An isoleucine sits amid glutamates, aspartates and arginines on a helical face of our target, the UPF0145 protein MJ1413 from Methanocaldococcus jannaschii. What should a nanobody offer such a surface? Every structure and binding change we consider is computed by a model, and none is measured.

The target: MGGMITTTTPYIEGKKIIKYLGFVHGVASVYVTVKYYEDVKDAYERALRESEDTALIRMVDNAKKLGANAIIGINSNYAMVGEKGDMIMVGIYGTAVVVEEDG

The starting nanobody: QVQLVESGGGMVQPGGSLRLSCAASGFTFSQYSMSWVRRAPGKGPEWVSYISSGGGDTIYADSVKGRFTISRDNAKNTLYLQMNSLKPEDTALYYCARQYRWGYEYDHWGQGTQVTVSS

Computed backbone of the complex, before any changes:
Amino acid sequence: MGGMITTTTPYIEGKKIIKYLGFVHGVASVYVTVKYYEDVKDAYERALRESEDTALIRMVDNAKKLGANAIIGINSNYAMVGEKGDMIMVGIYGTAVVVEEDG
Amino acid sequence: QVQLVESGGGMVQPGGSLRLSCAASGFTFSQYSMSWVRRAPGKGPEWVSYISSGGGDTIYADSVKGRFTISRDNAKNTLYLQMNSLKPEDTALYYCARQYRWGYEYDHWGQGTQVTVSS
């Protein structure tokens, strides 16, 4: 199913940018919790993936509110935060645009 | 092999309620964020709602906010969508979709379950 096109590149091959809608971002943070049977590094990787997924969809939702059909130049930043350093924070950002077939 | 099977659709009158289910198999369901996506007749796909892999975060399209509730039961490998105060514009084929970031938002979805809201 097609939806918001997301890419780290500044352009999308076969499409032209007809409108720049501006900077968008999504932020998420998750406490790392280690399950009884789980390796600690697996817990960190799972928390990171969850944070990334949530941050991405928040950024996409914000872009949709601007009327975008694509986000270009996506990049991300990561931090360990919280009082005990036990929270992973992810910020994902890009440029919301409207594209159409290059013709 | 990844399978997503939607159920619970049907015909209801405006103002009615339905609860959709999506049975997941062939992968570790609790490791994946999930969405509901719908396709109305003659229209492209419309994202409806999102839930994080642990269930701690939910996000809704403005058109359904306050009326629809996404949930999951990771012990039963099942995703749910409770739909209340249904409107004719909610008529669509509803798909359960597994989130994936590379190129397209979703890498697997089911065959869908039809929801029809009409008098």
């Amino acid at each position: 199913m097609g939806g918001m096109i997301t890419t780290t590149t500044p352009y999308i091959e076969g499409k032209k940018i007809i409108k720049y809608l501006g900077f968008v971002h999504g932020v998420a943070s998750v406490y790392v919790t280690v399950k009884y049977y789980e390796d600690v590094k697996d817990a960190y990787e799972r928390a990171l993936r969850e944070s990334e997924d949530t941050a991405l969809i928040r950024m996409v939702d914000n872009a949709k509110k601007l009327g975008a059909n694509a986000i270009i130049g996506i990049n991300s930043n990561y931090a360990m935060v919280g009082e005990k350093g036990d929270m992973i924070m992810v910020g994902i950002y890009g440029t919301a645009v409207v594209v159409e077939e290059d013709g | 092999q990844v399978q997503l099977v939607e159920s619970g659709g049907g015909m209801v009158q405006p103002g009615g309620s339905l609860r959709l289910s999506c049975a997941a198999s062939g992968f570790t369901f609790s490791q994946y964020s999930m969405s509901w996506v719908r396709r109305a007749p003659g229209k492209g796909p419309e994202w409806v709602s999102y839930i994080s892999s642990g269930g701690g975060d939910t996000i809704y399209a403005d058109s359904v906010k306050g009326r629809f509730t996404i949930s999951r039961d990771n012990a039963k490998n099942t995703l749910y969508l409770q739909m209340n105060s249904l409107k004719p514009e909610d008529t669509a084929l509803y798909y359960c979709a597994r989130q994936y970031r590379w190129g397209y938002e979703y890498d697997h979805w089911g065959q869908g379950t039809q929801v029809t809201v009409s008098s």

Residues are numbered sequentially along each chain, without an antibody scheme. Each candidate is built on the current lead, initially this starting design, and compared with it.

Is G54E, in the binder's CDR2 loop, likely to strengthen binding?

Result: No, it is predicted to be neutral. Neither the glycine nor the glutamate version can be placed reliably on the target, so we have no contacts to interpret. The starting design stays.

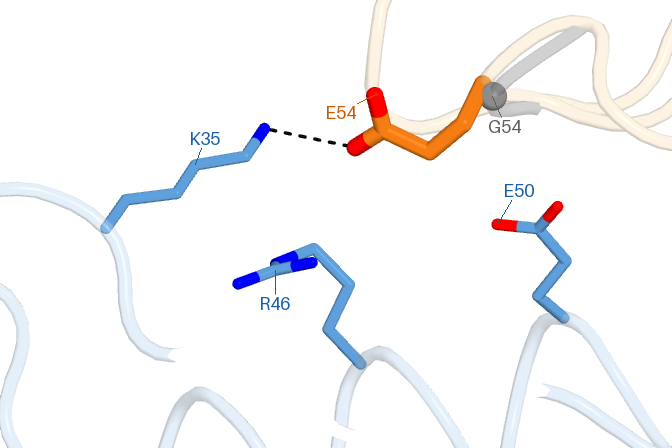
G54E near target Lys35, Arg46 and Glu50, with the old residue gray, the new one orange and target residues blue. Only one of the repeated predictions is pictured each time, with dashes for its possible hydrogen bonds; the discussion ignores those that don't recur across predictions.

Might G54S be expected to bind the target more poorly?

Result: No; it is predicted to bind far better. A defined pose now emerges, in which binder Ser54 hydrogen-bonds to target Glu50 through both backbone and side chain. A hydroxyl can donate to that carboxylate, whereas glycine has no side chain and glutamate brings a like charge, which plausibly explains the difference. This candidate becomes the current lead.

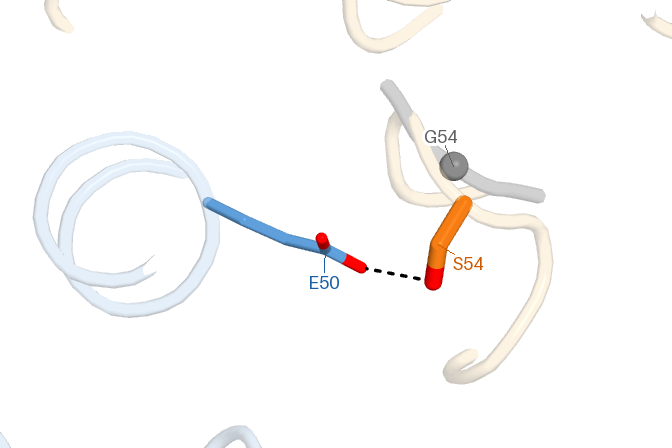
G54S beside target Glu50.

Is Q31N, in CDR1, worth synthesizing if we want tighter binding?

Result: Probably not; predicted binding looks unchanged. Binder Gln31 has no consistent partner, and the shorter asparagine only grazes target Arg46 and Arg49. Contacts come and go elsewhere with no evident net benefit, so glutamine stays.

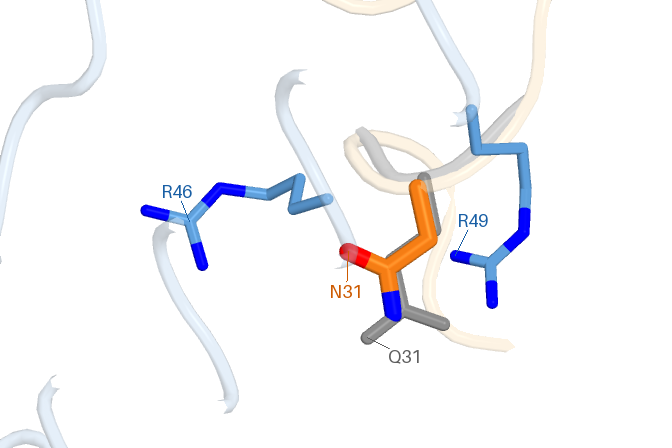
Q31N beside target Arg46 and Arg49.

Would you call Q31Y a favourable change for binding?

Result: No, it is modelled as unfavourable. Unlike glutamine, the tyrosine rests against target Arg46, and its backbone hydrogen-bonds to Arg49. Elsewhere, however, binder Ile59 leaves target Ile57, and binder Asp62 loses its salt bridge to target Lys65. Accommodating the ring may cost more than it earns.

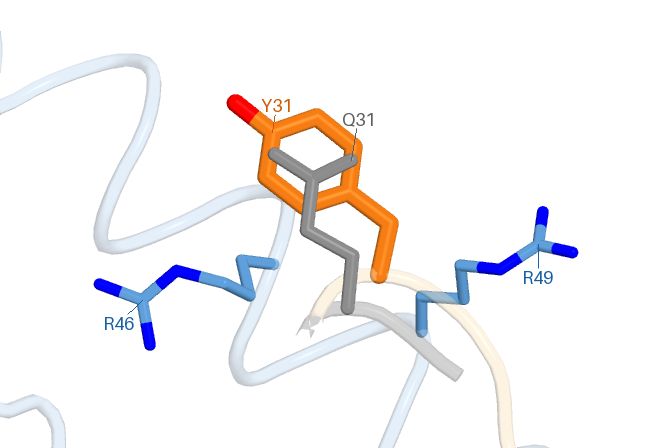
Q31Y beside target Arg46 and Arg49.

How would you classify the effect of Q31E on affinity: enhancing, neutral or detrimental?

Result: Neutral, by prediction. An acid near arginines sounds attractive, but where glutamine has no lasting contact, glutamate merely brushes target Arg49. Binder Arg101 gains a salt bridge to target Glu52, while binder Ser33 loses its packing against target Asp53. The current lead still carries G54S alone.

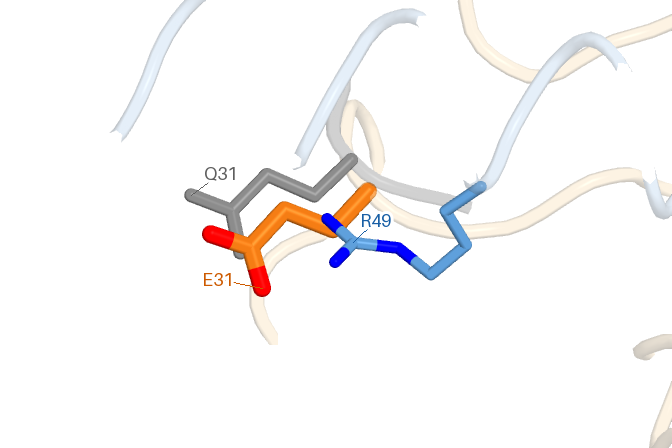
Q31E beside target Arg49.

Does Y106I, in CDR3, tend to improve or spoil binding?

Result: It is predicted to spoil it badly. Binder Tyr106 lies against target Met1, and with isoleucine the complex no longer has a dependable pose. The aromatic ring may suit methionine better than a branched side chain does, or it may support the shape of CDR3. We keep tyrosine.

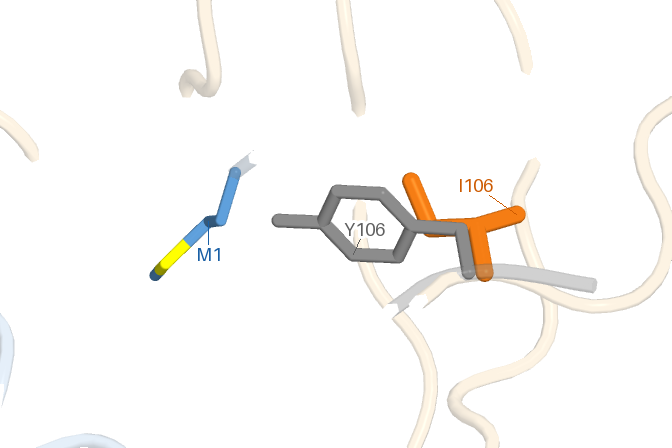
Y106I beside target Met1.

Is Q31D likely to strengthen binding?

Result: Yes, stronger binding is predicted. Aspartate replaces the unengaged glutamine but only skims target Arg46 and Arg49, so direct contacts explain little. Attraction to this positive patch may need both a negative charge and a short side chain, since neither asparagine nor glutamate helps. The current lead is now Q31D/G54S.

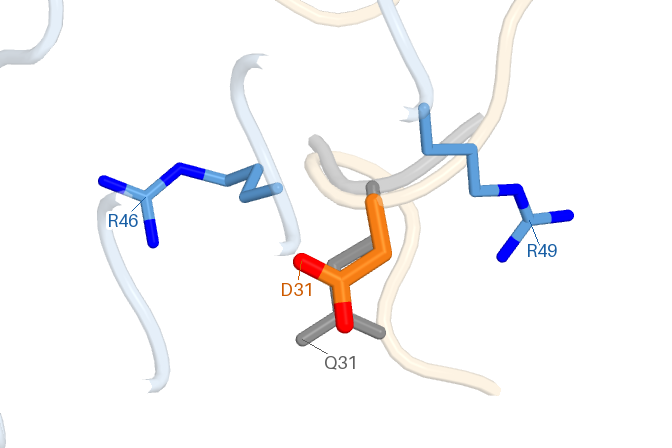
Q31D beside target Arg46 and Arg49.

Might S33M, in CDR1, be expected to bind more poorly?

Result: Yes, poorer binding is expected. Binder Ser33 both touches and hydrogen-bonds to target Asp53; methionine keeps the touch but not the bond. The pose also moves, and the backbone of binder Ser54 lets go of target Glu50. A small polar residue seems the better fit, and serine stays.

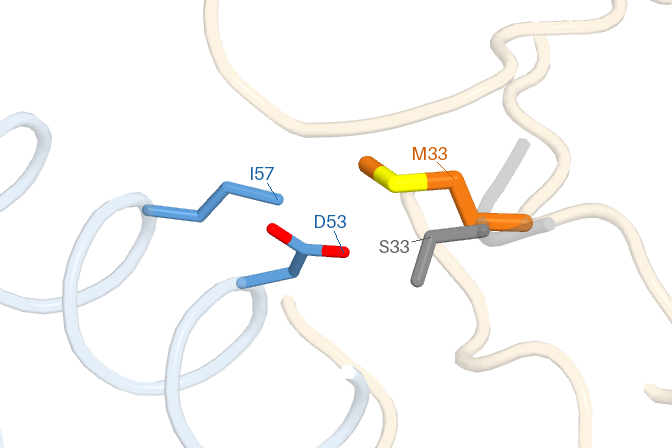
S33M beside target Asp53 and Ile57.

Is S30E/S52Y, spanning CDR1 and CDR2, worth making for tighter binding?

Result: No, it is predicted to bind far worse. Binder Ser30 hydrogen-bonds to target Lys35, and Glu30 does so through its backbone, with no salt bridge. Binder Ser52 hydrogen-bonds to target Glu50; Tyr52 gives up that bond, lies against target Val30 and Glu50, and bonds to Thr54. Binder Tyr50 loses its own hold on Thr54. The new ring may displace it, though we cannot apportion blame between simultaneous substitutions. Neither is kept.

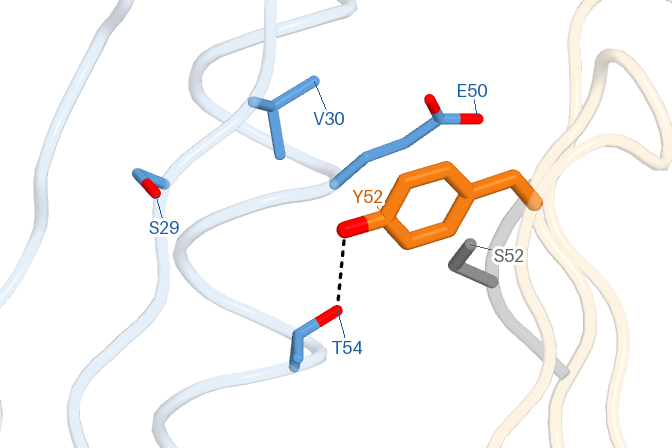
S52Y beside target Ser29, Val30, Glu50 and Thr54.

Could you say whether Y50H, in CDR2, is a favourable change?

Result: It is computed to be unfavourable. Binder Tyr50 spreads across target Asp53, Thr54 and Ile57, hydrogen-bonding to the side chain and backbone of Thr54. Histidine retains Ile57 and bonds to Asp53, but the binder repositions and its Ser52 parts from target Glu50. The smaller ring probably cannot reproduce tyrosine's reach, and the current lead stands.

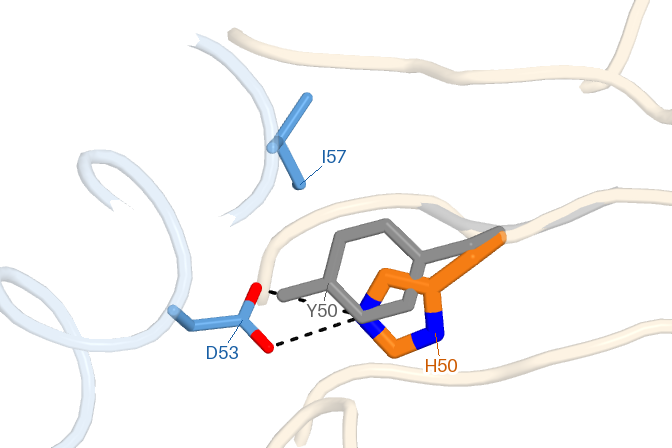
Y50H beside target Asp53 and Ile57, with the old binder superimposed on the new pose.

Is S30D/Q99L, spanning CDR1 and CDR3, enhancing, neutral or detrimental?

Result: Enhancing, according to the prediction. At binder position 30, a hydrogen bond to target Lys35 becomes a salt bridge. Binder Gln99 scarcely reaches target Ile57, whereas Leu99 settles against target Asp53. Binder Trp102 and Tyr104 also gain packing against target Glu52 and Leu56, respectively. Charge pairing, a snugger CDR3 or both could be responsible. Both substitutions join the current lead.

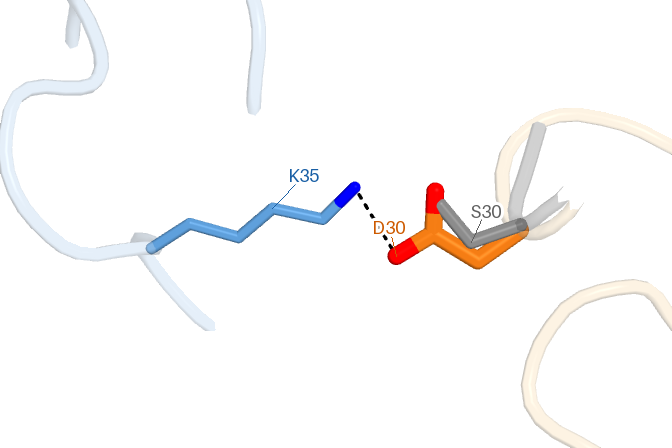
S30D beside target Lys35.

Would S52N tend to improve binding or spoil it?

Result: It is expected to spoil it. Like serine, asparagine touches and hydrogen-bonds to target Glu50, and binder Tyr104 even gains hydrogen bonds to the target's N-terminus. The contacts do not explain the decline, though the extra bulk may fit less comfortably. Serine stays.

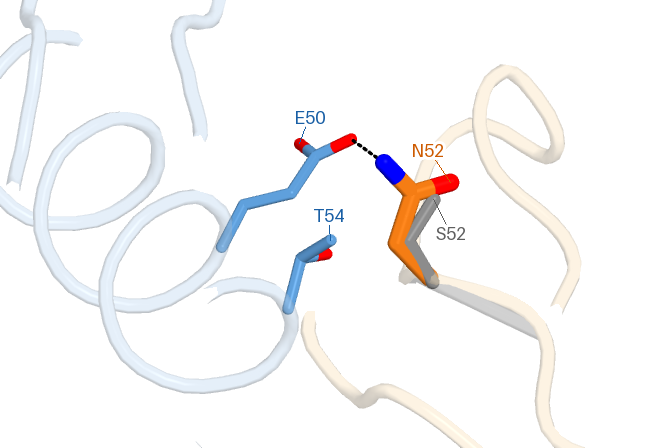
S52N beside target Glu50 and Thr54.

Is D30S/S52T likely to strengthen binding?

Result: No, much weaker binding is predicted. Restoring binder Ser30 trades the salt bridge with target Lys35 for hydrogen bonding. Binder Thr52 still meets target Glu50 but loses serine's hydrogen bond, and binder Ser33 switches from target Asp53 to Glu50. Threonine's added methyl may misdirect its hydroxyl, but its effect is not separated from that of the lost charge. The pair is set aside.

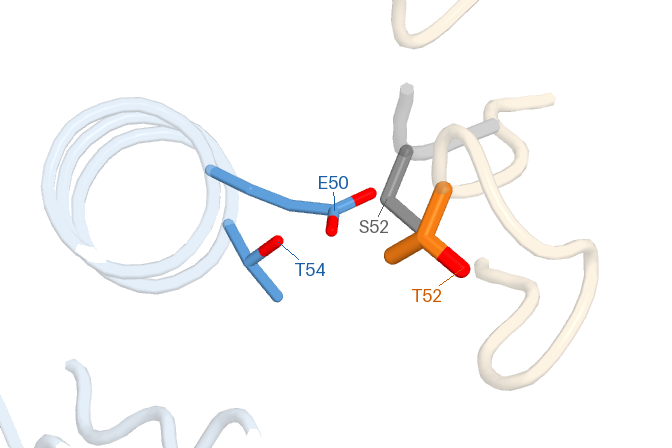
S52T beside target Glu50 and Thr54.

Might D30S/D57V be expected to bind more poorly?

Result: Yes, far poorer binding is expected. Binder position 30 again drops from a salt bridge to a hydrogen bond with target Lys35. In CDR2, Asp57 rests on target Thr54 and pairs with Arg58, while valine hardly reaches either. Binder Ile59 also slips off target Ile57. Removing acids that face positive residues is a plausible cause, although neither substitution is tested alone. The current lead holds.

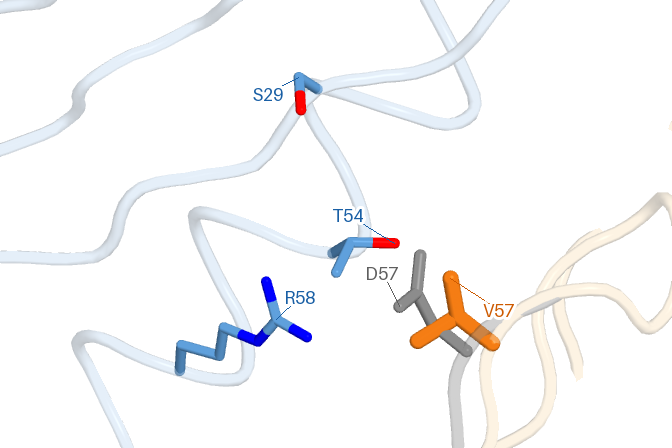
D57V beside target Ser29, Thr54 and Arg58.

The best candidate overall is S30D/Q31D/G54S/Q99L. It is predicted to bind far better than the start, with moderate confidence in the modelled interface.

Its sequence: QVQLVESGGGMVQPGGSLRLSCAASGFTFDDYSMSWVRRAPGKGPEWVSYISSSGGDTIYADSVKGRFTISRDNAKNTLYLQMNSLKPEDTALYYCARLYRWGYEYDHWGQGTQVTVSS

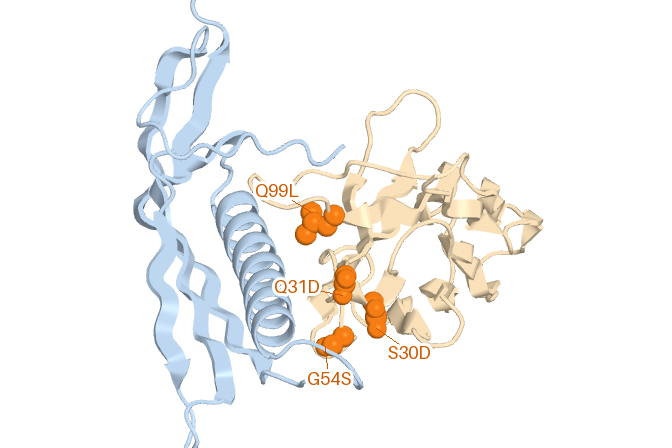
The whole final complex, with the target pale blue, the binder pale orange and the S30D/Q31D/G54S/Q99L side chains as orange spheres.

So what does this target want from a binder? The predictions favour small hydrogen-bond donors facing its helical acids: binder Ser52, Ser53 and Ser54 around target Glu50, and binder Ser33 at target Asp53. They favour short acids facing its bases. In the final model, binder Asp30 and Asp31 pair with target Lys35, and binder Asp57 with target Arg58.

Larger side chains supply the packing. Binder Tyr50 covers target Asp53, Thr54 and Ile57, supported by binder Ile59 and Leu99, while binder Tyr104 lies over the hydrophobic patch of target Leu56, Ile57 and Val60. Tyrosine is also preferred to isoleucine at binder position 106, although it makes no steady contact in the final model.

The predictions argue against enlarging binder Ser33 or Ser52, placing tyrosine at position 31, or shrinking Tyr50. Less certainly, because the evidence comes from paired substitutions, they discourage removing the acids at binder positions 30 and 57. Above all, they favour additions that leave the hydrogen bonds to target Glu50, Asp53 and Thr54 intact.